Student: The target is Mini-ribonuclease 3 from Eubacteriaceae: MEKGQLKAKIKDFYPKNISRLEGKAFNPVNLAFMGDAIYESHVRRYVVLNHPKMKVSDLHRLCIRYVKATAQSKAVGVLHEGLTEDEKFIFRRGRNAATATAPKNTSIVEYKRATGFEAVIGYLFLTGAVNRMEDLIEKAVRILEAEKS

The starting minibinder is: DDEDEEEEDYRDFAKKLEKLVIVVVYWIQRVVERGGGGDRAERLREAIELIAVNFIFFLYEYKEFLRRIRRRRR

Predicted starting complex, target first:
Amino acid sequence: MEKGQLKAKIKDFYPKNISRLEGKAFNPVNLAFMGDAIYESHVRRYVVLNHPKMKVSDLHRLCIRYVKATAQSKAVGVLHEGLTEDEKFIFRRGRNAATATAPKNTSIVEYKRATGFEAVIGYLFLTGAVNRMEDLIEKAVRILEAEKS
Amino acid sequence: DDEDEEEEDYRDFAKKLEKLVIVVVYWIQRVVERGGGGDRAERLREAIELIAVNFIFFLYEYKEFLRRIRRRRR
Repeated sequence: MEKGQLKAKIKDFYPKNISRLEGKAFNPVNLAFMGDAIYESHVRRYVVLNHPKMKVSDLHRLCIRYVKATAQSKAVGVLHEGLTEDEKFIFRRGRNAATATAPKNTSIVEYKRATGFEAVIGYLFLTGAVNRMEDLIEKAVRILEAEKS
Repeated sequence: DDEDEEEEDYRDFAKKLEKLVIVVVYWIQRVVERGGGGDRAERLREAIELIAVNFIFFLYEYKEFLRRIRRRRR
């Protein structure tokens, strides 16, 4: 493989910012896949920093409380009014693109809403709107914490 | 059947690896591409922290994956 071909392959692995127009046309299932990874990584950081002595098995269990579809559905239910028009468009695309078959123990409505939420995060991630993305993630976590209290 | 369930476990674990790679590559690329003095150093620190946290969870998930595979083979 020539050096030029290797550099092209490496560049293809690194995400780069796409335009808002490109993001709105992006495959919403792939947006949700990216958003799932990014959301979970931020939740993991959150629980580790707030529970520095907790063993990893308990940290994992705690993360599930924030990343499971029912939690994401609840959080986006509160956040939806404050989404921008582009974000609402992406949410609908992600929700509507989710498969008709939900995982066991999860309602199809909650699963679809969770996919929509993840698609918004993926959209913000890929378009480089990192501050907005982190704001939404923080608000989602706060909503779920308030329900616990 | 057991072989189909084991294949699903491998596929599910492969997705966890793909997500880890996404997180690692993105945060490294964002640090490299953005530049800037103090802000870049802070972003590098944050990226390393995020990567380390996600690697710890990945190792836990790997151990859980191995446990499931061993149970199926018994």

Tutor: Every structure and every effect on binding here is computed, not measured.

Student: The first variant changes binder lysine 19 to arginine, valine 25 to isoleucine and tyrosine 26 to glutamine. On the target, Lys19 meets Phe33 and Ala37 and pairs with Asp36, Val25 touches Tyr14, and Tyr26 rests on Phe125. What happens?

Tutor: A large predicted loss, with no reliable placement of the binder. Giving up an aromatic ring may matter most, but three replacements share the result.

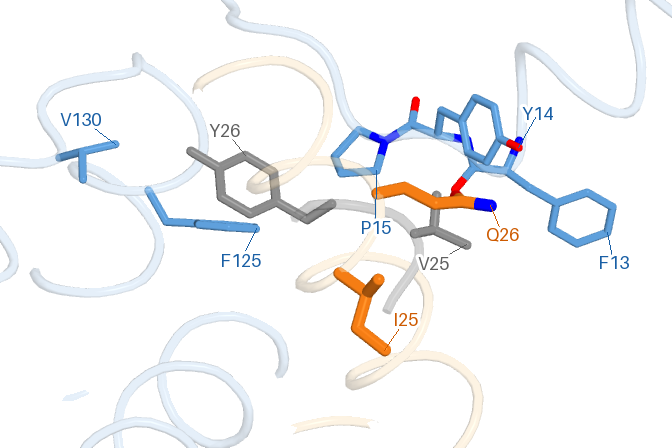
Tyrosine 26 to glutamine and valine 25 to isoleucine near target Phe125 and Tyr14, overlaid on the parent pose, with old side chains gray, new ones orange and target residues blue. Only one of the repeated predictions is pictured each time, with dashes for its possible hydrogen bonds; some don't hold up in repeat predictions, and the text doesn't count them.

Student: What about binder lysine 19 to valine, isoleucine 22 to methionine and arginine 30 to histidine? Ile22 lies against target Phe33 and Met34, while Arg30 grazes Val130.

Tutor: The predicted loss is large, and the pose uncertain. Valine cannot form lysine's salt bridge to target Asp36, which may contribute.

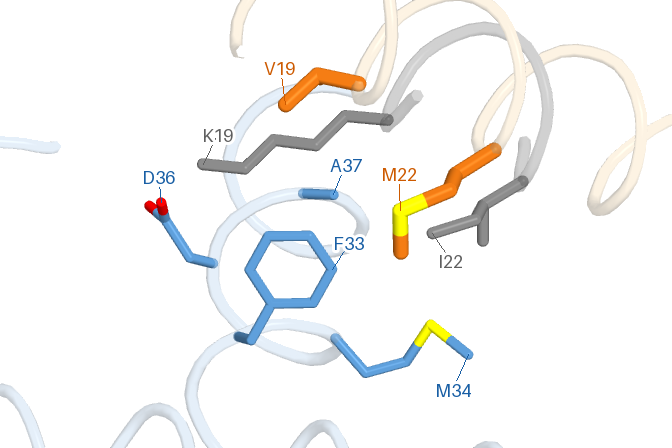
Isoleucine 22 to methionine and lysine 19 to valine, with target Phe33, Met34 and Asp36.

Student: And binder isoleucine 28 to leucine with valine 53 to isoleucine? Only Val53 has steady contacts, with target Arg44 and Val48.

Tutor: That gives a predicted gain, and this becomes the parent sequence. Ile53 keeps both neighbours, perhaps filling the space better with its extra carbon. Leu28 makes no steady contact, though an indirect contribution remains possible.

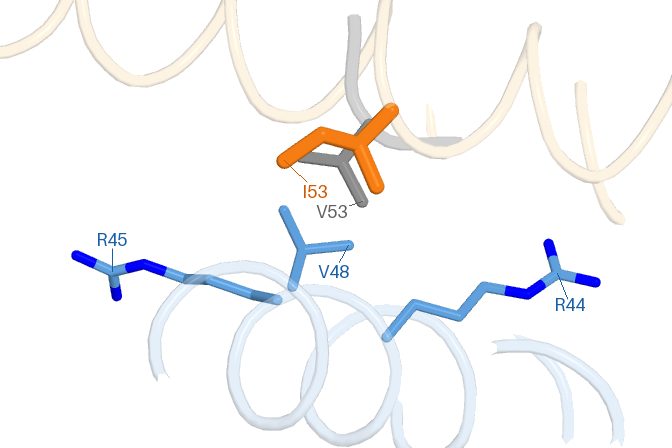
Valine 53 to isoleucine, with target Arg44, Arg45 and Val48.

Student: Next are binder arginine 30 to lysine, phenylalanine 57 to isoleucine and glutamate 61 to proline. Arg30 now pairs with target Glu134, and Glu61 with target Arg44. Phe57 nestles among target Arg44, Val48, Leu59, His60 and Cys63.

Tutor: They bring a large predicted loss and no dependable pose. Isoleucine may underfill the ring's pocket, while proline removes a charge and tends to break helices.

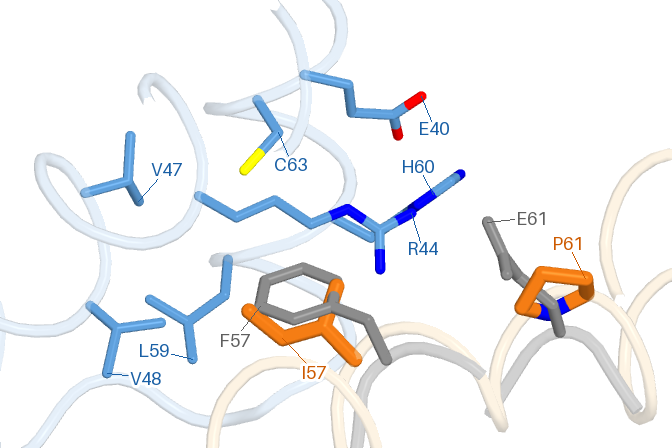
Phenylalanine 57 to isoleucine and glutamate 61 to proline, with target Arg44, Leu59 and His60.

Student: How about binder glutamine 29 to tyrosine, leucine 50 to glutamate and tyrosine 60 to histidine? On the target, Gln29 brushes Pro15 and Phe125, Leu50 leans on Arg45, and Tyr60 covers Val56, Ser57 and His60.

Tutor: The prediction is a large loss, without a settled complex. Making positions 50 and 60 more polar could weaken hydrophobic packing along the second helix.

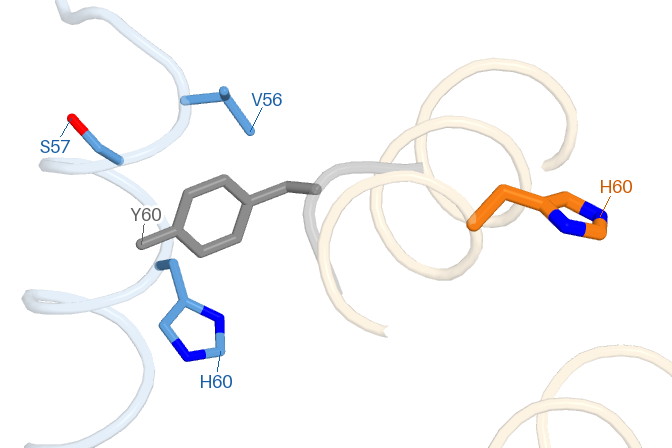
Tyrosine 60 to histidine, overlaid on the parent pose, with target Val56, Ser57 and His60.

Student: Take binder aspartate 2 to valine, tryptophan 27 to arginine and glutamate 42 to alanine. Only Trp27 engages the target, hydrogen-bonding to Ser41 and touching His42.

Tutor: This variant shows a large predicted loss and cannot be placed with confidence. It is tempting to blame position 27, but removing two acidic residues also shifts the binder's charge, so the cause stays open.

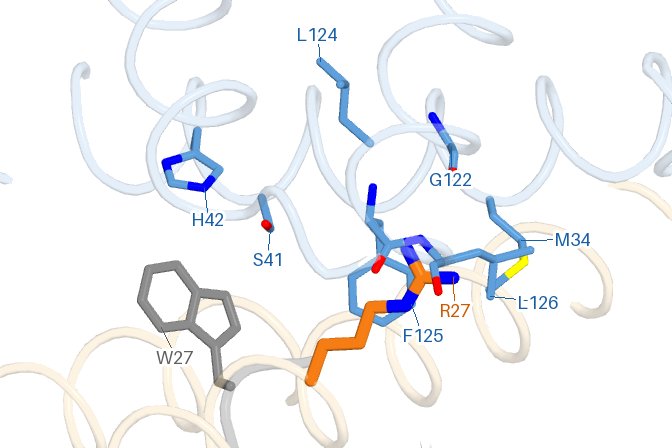
Tryptophan 27 to arginine, overlaid on the parent pose, with target Ser41 and His42.

Student: What of binder glutamate 18 to aspartate and phenylalanine 57 to tryptophan? Glu18 touches target Phe33, and Phe57 fills the pocket beside target Leu59.

Tutor: A large loss is predicted. Asp18 still reaches Phe33, and Trp57 stays in the pocket, trading target Val48 for Val47. The double ring may fit awkwardly, or aspartate may weaken the helix.

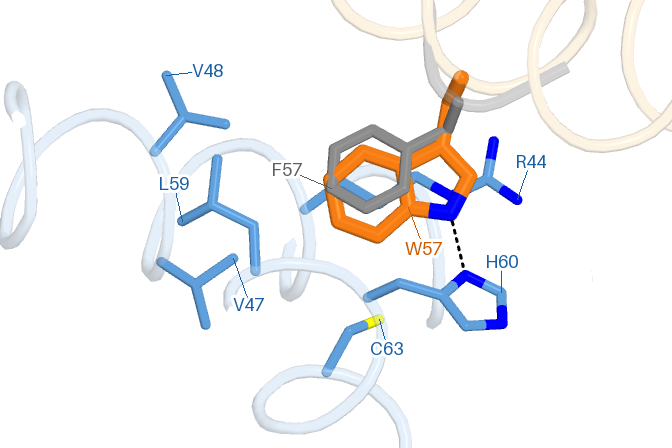
Phenylalanine 57 to tryptophan, with target Val47, Val48 and Leu59.

Student: Now binder lysine 19 to tyrosine and tyrosine 26 to phenylalanine? Lys19 pairs with target Asp36. Tyr26 now sits among target Ile38, His42, Phe125 and Met133, hydrogen-bonding to His42 and Glu134.

Tutor: The pair produces a large predicted loss, leaving the pose unresolved. Phenylalanine lacks the hydroxyl for those bonds and tyrosine lacks lysine's charge, so either could be responsible.

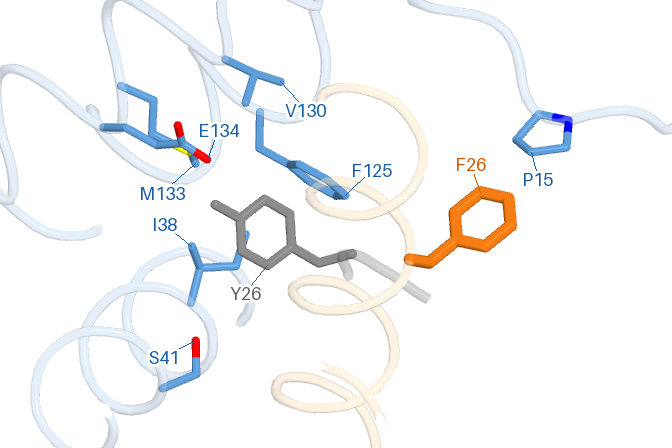
Tyrosine 26 to phenylalanine, overlaid on the parent pose, with target Ile38, Phe125 and Glu134.

Student: Consider binder glutamate 18 to glycine, arginine 30 to leucine and glutamate 61 to alanine. Their target partners are Phe33 for Glu18, Val130 and Glu134 for Arg30, and Arg44 for Glu61.

Tutor: It is a predicted loss, though a more moderate one. Gly18 hardly reaches Phe33, Leu30 keeps only Val130, and Ala61 has no steady partner. The vanished salt bridges and reduced packing probably add up.

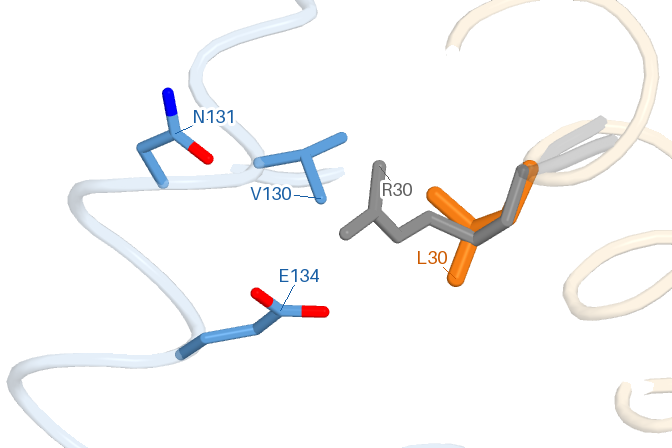
Arginine 30 to leucine, with target Val130, Asn131 and Glu134.

Student: And binder glutamate 18 to methionine, arginine 40 to leucine and asparagine 54 to aspartate? Glu18 meets target Phe33, Arg40 has no steady contact, and Asn54 touches target Ser41 and hydrogen-bonds to Arg44.

Tutor: Here there is a predicted gain, and all three enter the parent sequence. Asp54 forms a salt bridge with Arg44 and a hydrogen bond to Ser41. Met18 offers Phe33 a nonpolar partner, while Leu40 stays clear of the target. Both the new charge pair and the oilier contact plausibly help.

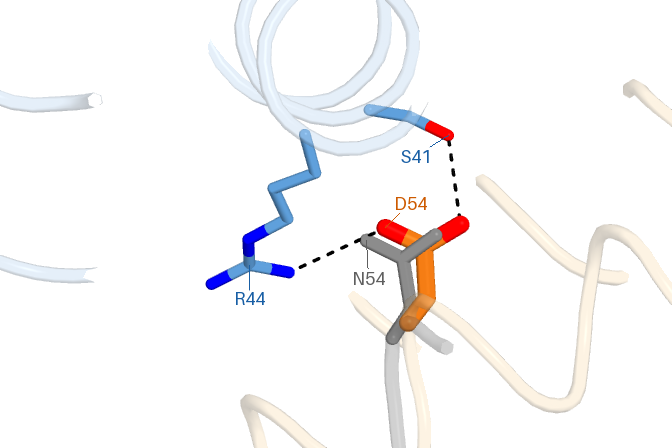
Asparagine 54 to aspartate, with target Ser41 and Arg44.

Student: What follows from binder tyrosine 26 to methionine and glutamate 33 to asparagine? Tyr26 bonds to target His42 and Glu134; Glu33, in the loop, has no steady partner.

Tutor: A large predicted loss follows, with no trustworthy pose. Position 26 is the likelier cause, since methionine supplies neither ring nor hydroxyl.

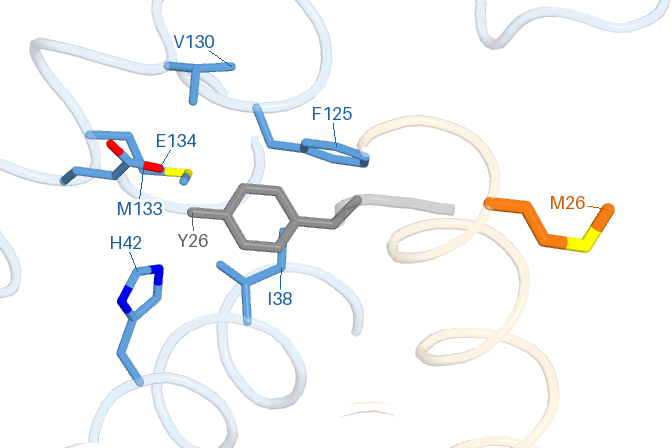
Tyrosine 26 to methionine, overlaid on the parent pose, with target His42, Phe125 and Glu134.

Student: Then binder lysine 15 to arginine, isoleucine 53 to histidine and glutamate 61 to arginine? On the target, Lys15 touches Phe33, Ile53 contacts Arg44, Arg45 and Val48, and Glu61 pairs with Arg44 despite nearby Glu40.

Tutor: The outcome is a large predicted loss. Arg15 keeps Phe33, but His53 only skims target Arg45, Val48 and Leu49. Arg61 hydrogen-bonds to target His60 in place of the salt bridge. Poorer packing and a reversed charge near Arg44 are both plausible causes.

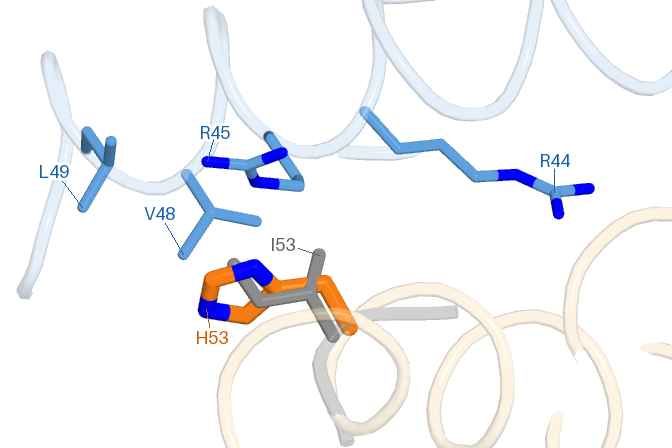
Isoleucine 53 to histidine, with target Arg44, Arg45 and Val48.

Student: How do binder glutamine 29 to lysine, valine 32 to leucine and phenylalanine 57 to tyrosine fare? Gln29 grazes target Pro15 and Phe125, Val32 touches target Tyr14, and Phe57 occupies its pocket.

Tutor: Predicted binding is essentially unchanged, so the parent sequence stays. Tyr57 hydrogen-bonds to the backbone of target Arg44 but gives up Val48, suggesting that the pocket accepts either single ring. Lys29 bonds to target Asn17 and Leu32 adds target Ile10, without net benefit.

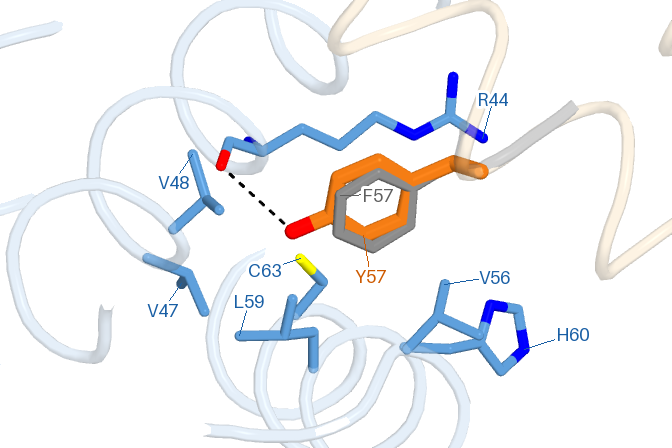
Phenylalanine 57 to tyrosine, with target Arg44, Val48 and Leu59.

Student: What about binder valine 23 to asparagine, glutamine 29 to lysine and arginine 30 to tyrosine? Val23 rests on target Ala37 and Ser41, Gln29 brushes Phe125, and Arg30 contacts Val130 and Glu134.

Tutor: The prediction holds level, and none is kept. Asn23 bonds to the Ala37 backbone, Lys29 to target Asn17, and binder Lys19 gains a salt bridge with target Glu40. These may offset losses at target Glu134, which loses both the Arg30 salt bridge and its hydrogen bond from binder Tyr26.

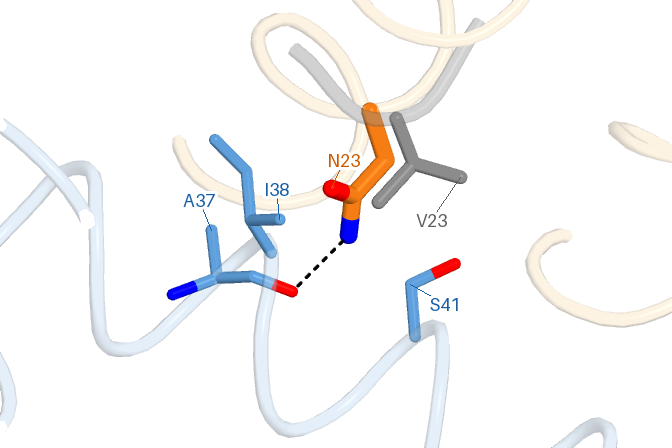
Valine 23 to asparagine, with target Ala37, Ile38 and Ser41.

Student: Take binder valine 25 to glutamate, tyrosine 26 to aspartate and arginine 30 to lysine. Val25 just reaches target Pro15, while Tyr26 and Arg30 both engage target Glu134.

Tutor: The predicted loss is large, and no clear pose emerges. Aspartate would put a short, negative side chain in a largely hydrophobic site beside Glu134, a likely mismatch.

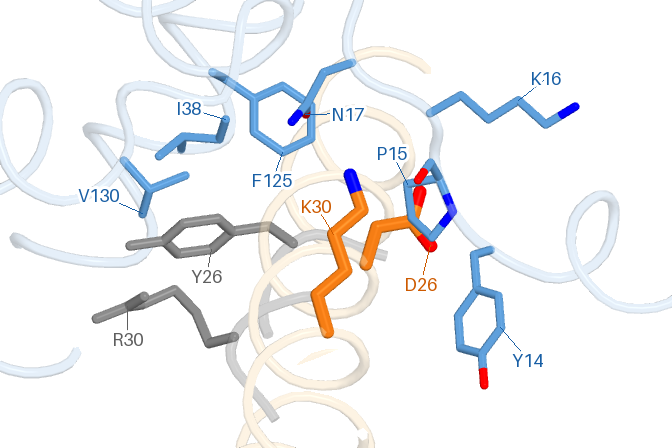
Tyrosine 26 to aspartate and arginine 30 to lysine, overlaid on the parent pose, with target Ile38, Phe125 and Val130.

Student: And binder tryptophan 27 to arginine, alanine 41 to glutamate and isoleucine 56 to methionine? Trp27 contacts target Ser41 and His42, Ala41 has no steady partner, and Ile56 touches target Val56.

Tutor: This yields a predicted gain and a new parent sequence. Arg27 keeps the Ser41 hydrogen bond but loses His42, Met56 stays on Val56, and Glu41 makes no steady contact. These contacts do not explain the gain. Arg27 also appears in an earlier large loss, so its companions or the changed parent evidently matter.

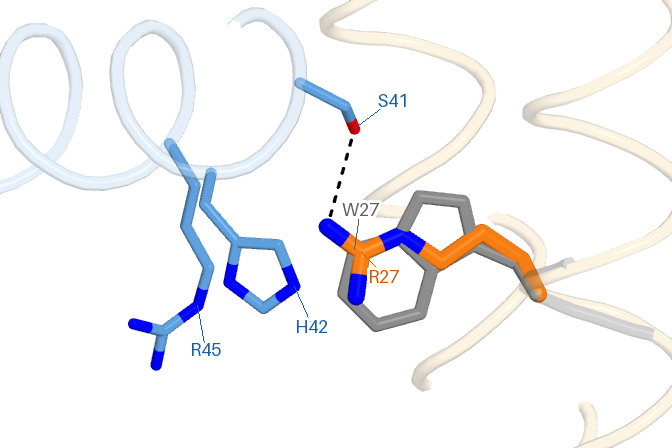
Tryptophan 27 to arginine, with target Ser41, His42 and Arg45.

Student: What of binder aspartate 4 to glutamate and valine 25 to glycine, neither now in steady contact with the target?

Tutor: No real change is predicted, and neither is adopted. Both remain off the interface, which probably explains the tolerance.

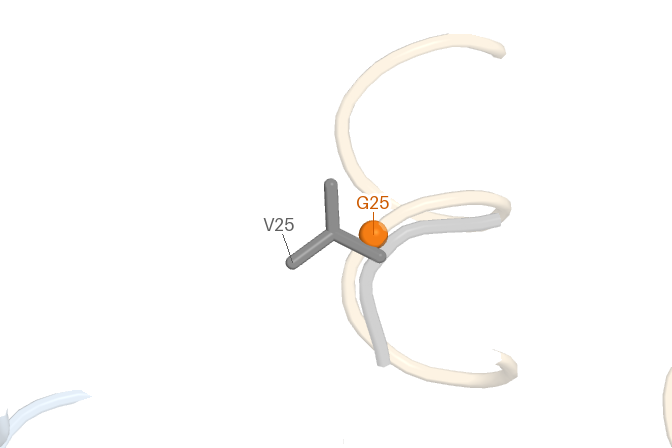
Valine 25 to glycine, with no target residue close enough to draw.

Student: How about binder glutamine 29 to arginine and isoleucine 53 to methionine? Gln29 lies on target Phe125, and Ile53 on target Arg44 and Val48.

Tutor: The variant is predicted to match the parent sequence, which stays. Arg29 keeps Phe125, and Met53 adds target Arg45. Position 53 seems to accept more than one sizeable aliphatic side chain.

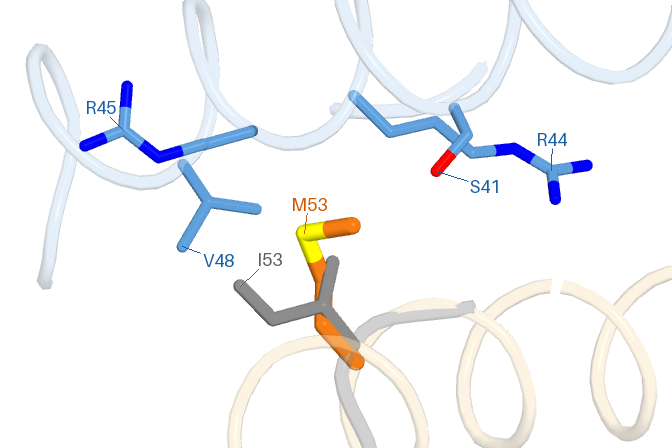
Isoleucine 53 to methionine, with target Arg44, Arg45 and Val48.

Student: And binder glutamate 6 to aspartate, valine 24 to isoleucine and phenylalanine 65 to methionine? None has a steady target contact.

Tutor: The predicted effect is neutral, so they are set aside. The new side chains also stay off the target, probably leaving the main contacts undisturbed.

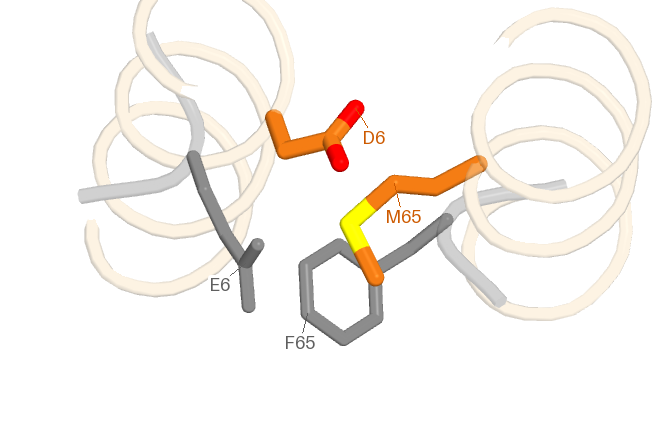
Glutamate 6 to aspartate and phenylalanine 65 to methionine, with no target residue close enough to draw.

Student: Which design is best overall?

Tutor: The one carrying binder Met18, Arg27, Leu28, Leu40, Glu41, Ile53, Asp54 and Met56. It shows a large predicted gain over the start, with a confidently modelled interface: DDEDEEEEDYRDFAKKLMKLVIVVVYRLQRVVERGGGGDLEERLREAIELIAIDFMFFLYEYKEFLRRIRRRRR

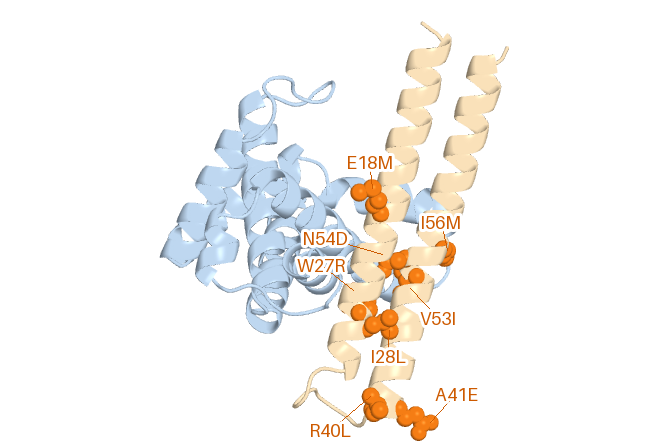
The final complex, with the target pale blue, the binder pale orange and side chains differing from the start as orange spheres.

Student: So what does this target want from a binder?

Tutor: On the first helix, the predictions favor tyrosine at 26, its ring against target Ile38 and Phe125 and its hydroxyl near His42 and Glu134. They favor nonpolar Met18 and Ile22 over target Phe33, and Lys19 opposite target Asp36. Arg30 pairs with target Glu134, though that bridge appears dispensable when other contacts form.

On the second helix, they favor phenylalanine or tyrosine at 57 in the pocket by target Leu59, isoleucine or methionine at 53, and acidic residues at 54 and 61 around target Arg44. Binder Leu50, Met56 and Tyr60 extend the packing.

They disfavor variants that replace binder Tyr26, Lys19 or Glu61, put isoleucine or tryptophan at 57, or make 50, 53 or 60 more polar. Since replacements always come in groups, each of these preferences is an inference.